# Designing a minibinder for Listeria ATP synthase subunit delta

The target is F0F1 ATP synthase subunit delta from Listeria.

Target sequence: MFLLVDRGREDYLVTIINQYLKKVKDARGIADAEVYSVVPLSEAEEAELSKAFAAKMSKNELNIHNHIDPSLLGGVRVVIGNRIYDGSLKSKLRDLERQIKL

Starting binder: PSIEEQTEIVIKEAIEIINILEDPIEDIKRRNGNGSSTVVRMLEIELKEDKTILSRLISLLKIAKERRRANQ

Co-folded model of the target and the binder:
């Protein structure tokens, strides 16, 4: 049986509240995006990203959360929703190259 | 999963990332009247890198398939 009883009451309440907030955001067409950049984005730059990616994802609004990642080569990485699109493509390529080419 | 299957999974991931990036880049360019934007430059850097990674992954898949066929 996969039904689990959550024994941490603070964690359980936080989980329920977060699930409710996600449902409210989904109903309003709001998504969250994590944006990684080498330098901090200006407010205008965040607005440009929000507008363009909201349109791409067919959302009304995209809340941008900017993070600084000095390992980027001067670009930005955008992660929207629950997708796991991180900078690991480069790491995954390196790992596969080792396994396939020796 | 096999090394071929792992490579195919990463290829699909790279293609999805590229698809997510292309339309926003064009949308920002259109709104800015083809003027230069720091955001567009940063997104184009990421897009170029992801396309390079995809190309290398496709080459790796061909190598992996050739090696498997040679062992059969």

All structures and outcomes here are computed predictions, untested by experiment.

## Along both helices

The first candidate changes the binder's P to E at position 24, I to V at 28, R to Y at 31 and R to H at 56. The first three originals cover the target's E48, K51, A52, F53 and K56, while R56 pairs with target E97. In silico, the set should lower affinity sharply. No reliable complex emerges, so blame cannot be assigned.

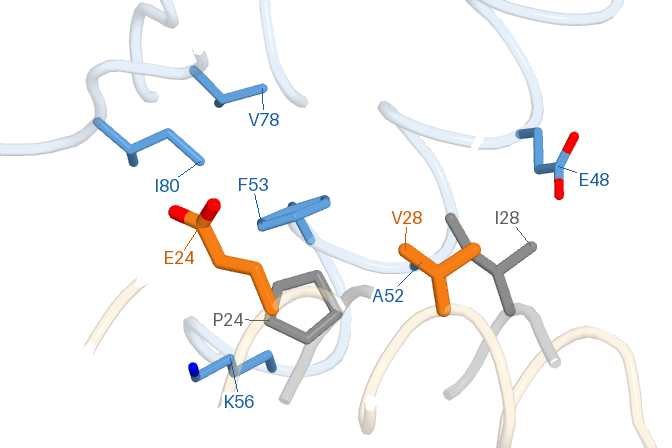
P to E at 24 and I to V at 28 near target E48, A52, F53 and K56, with old side chains gray, new ones orange and target residues blue. In every panel, a dashed line is a polar contact in that particular model; the text goes by what most predictions agree on, which may be fewer bonds.

Next come T to E at position 7, S to K at 37, D to I at 50 and L to Y at 60. T7 and L60 meet target L96, S37 hydrogen-bonds to target E48, and D50 grazes target L89. The predicted verdict is a large loss. The binder's placement becomes uncertain; a charge beside the greasy L96 is one possible cause.

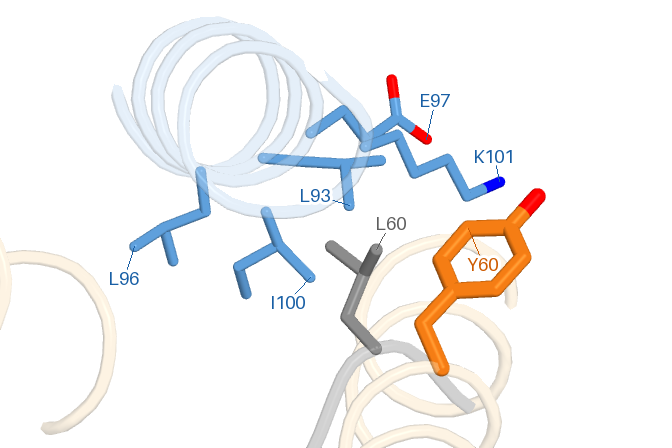
L to Y at 60, overlaid on the earlier pose, near target L93, L96 and I100.

## Around target L89 and the E45–K56 helix

D to N at position 50 removes a charge that only brushes target L89. When it enters the incumbent, still the starting design, predicted binding is essentially unchanged. N50 is just as peripheral, apparently finding no partner in this setting.

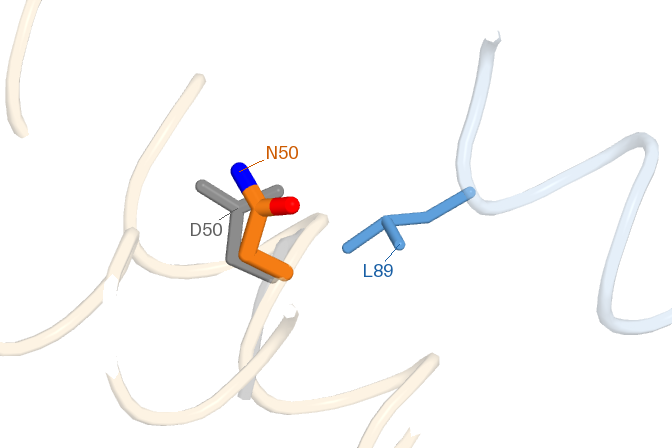
D to N at 50 beside target L89.

P to V at position 24 replaces a proline resting against target A52, F53 and K56. If it were made, binding would probably stay the same. Valine covers the same residues, suggesting that either small nonpolar side chain serves.

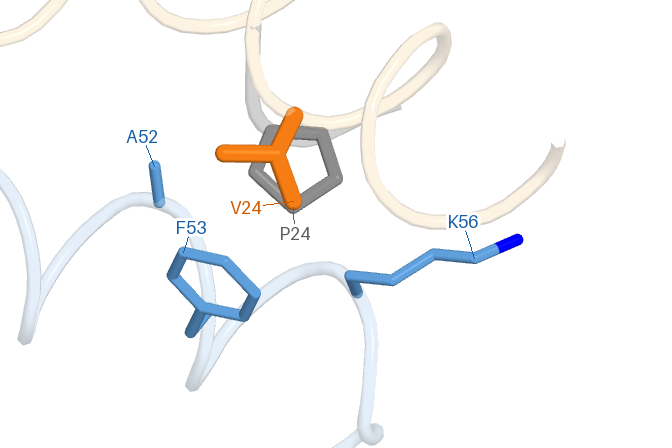
P to V at 24 against target A52, F53 and K56.

T to K at position 38 lengthens a residue that hardly reaches target E45. In silico, this should not alter affinity. The lysine forms a salt bridge with E45, but such pairs often earn little when water competes for them.

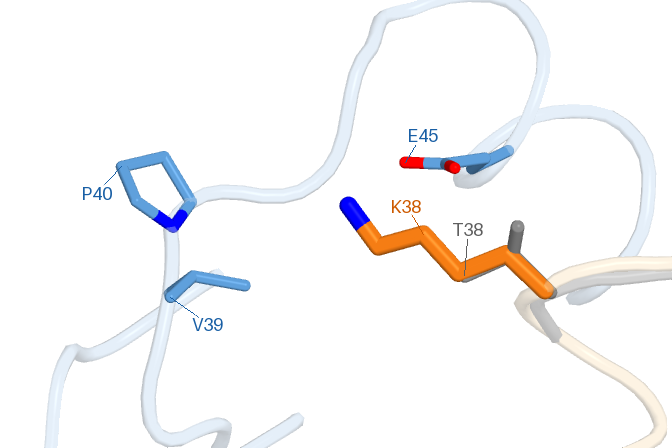
T to K at 38 near target P40 and E45.

V to I at position 39 enlarges a side chain lying against target E45 and L49. The computed verdict is neutral. Isoleucine touches target E48 and L49, while binder S37 loses its hydrogen bond to E48, perhaps an even trade.

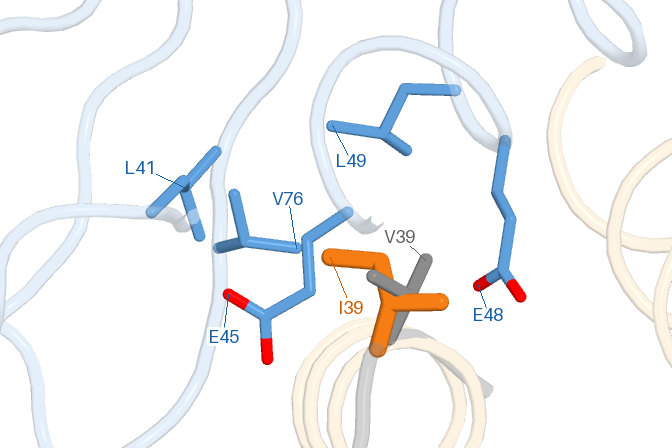
V to I at 39 among target L41, E45, E48 and L49.

I to K at position 28 puts a charge where the binder covers target E48 and A52. With it in the incumbent, predicted binding weakens. Lysine pairs with E48 but leaves A52, and binder N32 loses its hydrogen bond to E48. The salt bridge seems a poor replacement for these contacts.

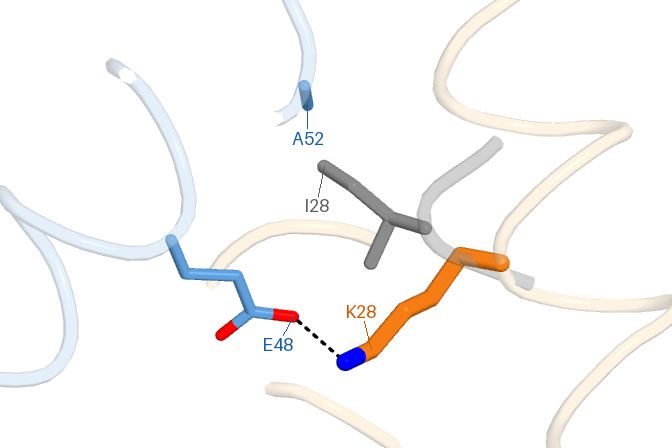
I to K at 28 beside target E48 and A52.

## The central patch and its rim

This candidate combines N to Y at position 19, P to V at 24, I to Y at 28 and E to V at 46. N19 hydrogen-bonds to target K56 through backbone, P24 and I28 flank target A52, and E46 touches target V76. If these were made, binding would probably be badly compromised. No dependable pose results. V24 was tolerated alone, so suspicion falls on the others or the combination.

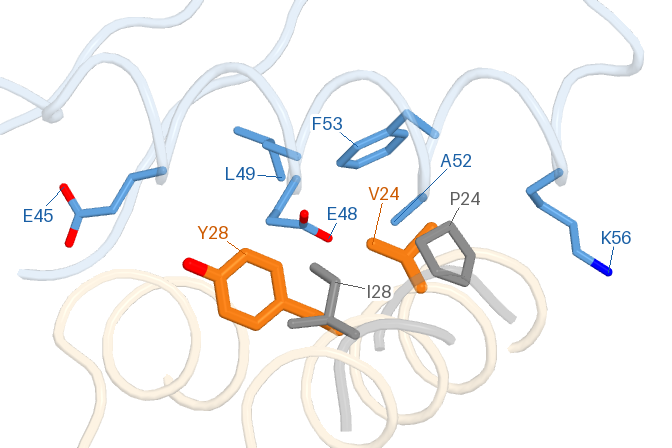
P to V at 24 and I to Y at 28 facing target E48, A52, F53 and K56.

Another takes E to D at position 13, P to M at 24, R to N at 31 and L to V at 57. E13 pairs with target K92, while the others contact the target's F53, K51 and L93, respectively. In silico, affinity should fall steeply. The pose is unresolved, though three shortened side chains may no longer reach their partners.

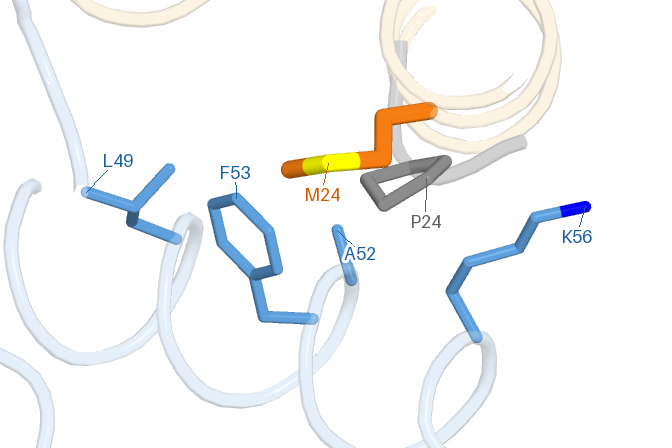
P to M at 24 near target L49, A52, F53 and K56.

Then come I to S at position 17, I to K at 28, L to T at 43 and I to L at 45. I17 touches target L89, I28 target E48 and A52, L43 target L49, F53 and V76, and I45 target G74 and G75. The modelled verdict is a heavy loss, with no convincing placement. K28 was already unfavorable, and small polar residues at 17 and 43 plausibly strip away hydrophobic contact.

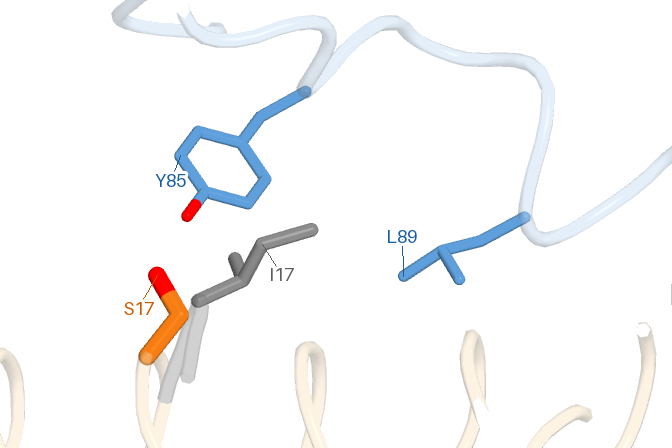
I to S at 17, overlaid on the earlier pose, near target Y85 and L89.

E to Q at position 49 neutralizes the binder's partner for target K90. When it is introduced, predicted binding holds steady. The bridge disappears and glutamine merely skims target L73, so that pairing looks dispensable.

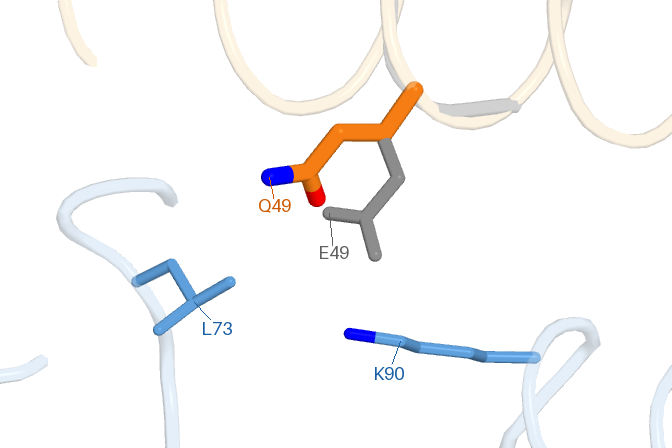
E to Q at 49 near target L73 and K90.

The next candidate makes T to I at position 7, I to T at 20, P to V at 24 and E to P at 46. The originals contact the target's L96, F53, A52–F53–K56 patch and V76, respectively. If these were made, binding would probably improve, and this becomes the incumbent.

I7 offers L96 a greasier partner, T20 meets target K56 and Y85, V24 keeps its patch, and P46 scarcely reaches V76. Binder M42 gains a backbone-to-backbone hydrogen bond with V76. Dropping the acid at 46 may help, but no single substitution can claim the gain.

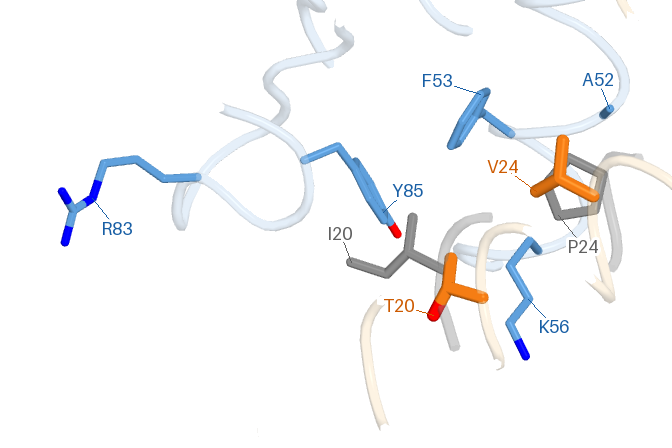
P to V at 24 and I to T at 20 near target A52, F53, K56 and Y85.

## The target's last helix and the neighboring surface

On this incumbent come I to L at position 7, S to N at 37, I to V at 53 and R to V at 67. I7 touches target L96, S37 bonds to target E48, I53 meets target L89, K90 and L93, and R67 hydrogen-bonds to the backbone of target I100. In silico, the set should lower affinity. The first three keep their partners, but V67 loses contact, making it a plausible, unproven culprit.

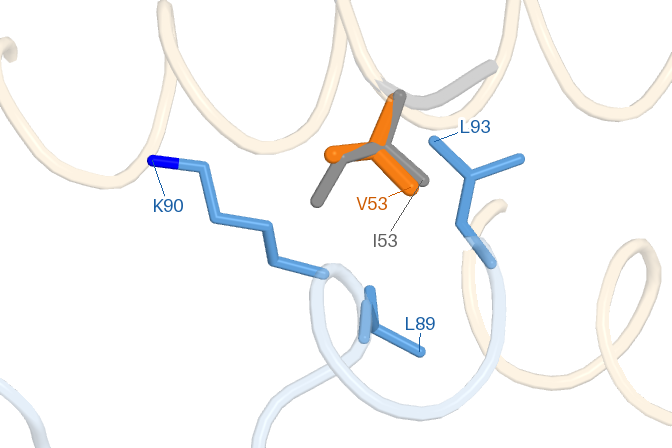
I to V at 53 against target L89, K90 and L93.

Next are L to I at position 43, E to D at 49, D to S at 50 and L to F at 57. L43 spans target L49, F53 and V76, E49 pairs with target K90, D50 skirts target L89, and L57 meets target L93. The predicted verdict is a large loss.

I43 retains only L49, D49 loses the bridge, S50 makes no lasting contact, and F57 adds target K92. Binder E13 and I17 both leave L89, suggesting that the altered shapes disturb the fit more widely.

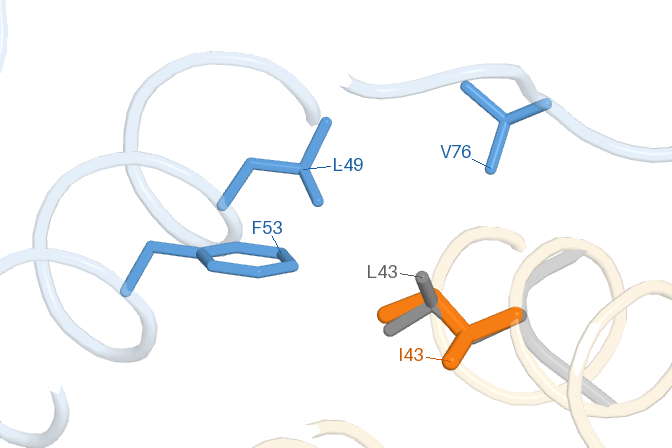
L to I at 43 near target L49, F53 and V76.

N to D at position 19 charges a residue that has no stable target contact in the incumbent. When it is introduced, predicted binding is about the same. D19 pairs with target K56, perhaps redundantly, since binder D23 does so already.

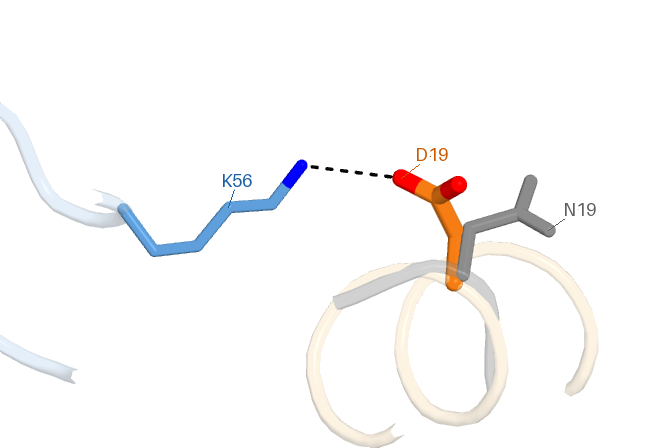
N to D at 19 beside target K56.

D to N at position 50 returns, again replacing an aspartate at the fringe of target L89. If it were made now, binding would probably improve greatly, and it becomes the incumbent. N50 hydrogen-bonds to the backbone of target D86. Binder Q6, V10 and I28 gain contacts, although M42 loses its backbone bond.

An amide can donate a hydrogen bond where a carboxylate cannot, and it avoids repelling the acidic D86. Because this substitution was neutral earlier, its benefit appears to depend on the four accepted since, possibly the nearby P46.

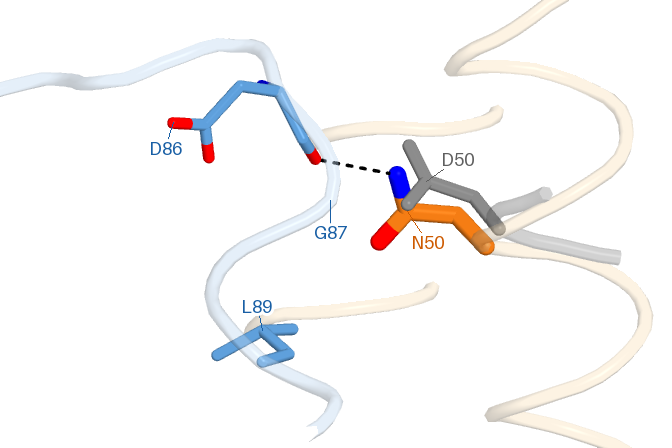
D to N at 50 near target D86, G87 and L89.

## The whole interface

The best design carries I7, T20, V24, P46 and N50. It is predicted to bind far better than the start, with a confidently modelled interface.

Final binder: PSIEEQIEIVIKEAIEIINTLEDVIEDIKRRNGNGSSTVVRMLEIPLKENKTILSRLISLLKIAKERRRANQ

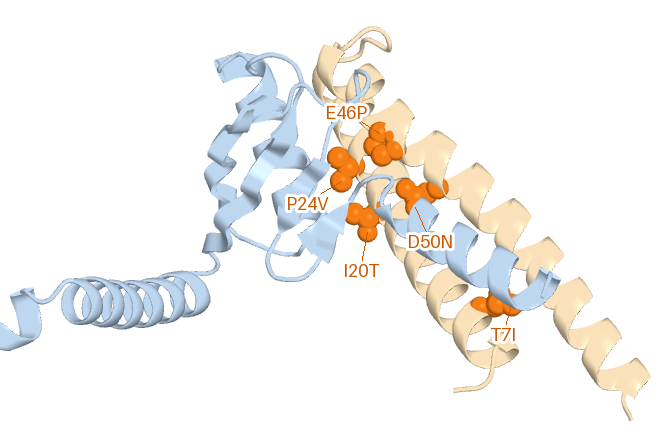
The final complex, with the target pale blue, the binder pale orange and side chains that differ from the start as orange spheres.

The predictions favor hydrophobic cover on two target surfaces. Binder I7, V10, I17, I53, L57 and L60 line the helix bearing target L89, L93, L96 and I100. Binder V24, I28, V39 and L43 cover the patch around target L49, A52, F53 and V76. Between them, a neutral amide at binder position 50 suits the backbone of target D86, in the company of I7, T20, V24 and P46.

At the rim, the favored design keeps binder E13, E16, D23 and R56 paired with the target's K92, R83, K56 and E97, and binder R67 reaching the backbone of target I100. Extra salt bridges from binder positions 19 and 38 bring no predicted gain. The predictions argue against lysine at 28 and, less certainly because the substitutions came in groups, against shortening R67, reshaping L43 or L57, and making the hydrophobic core contacts polar.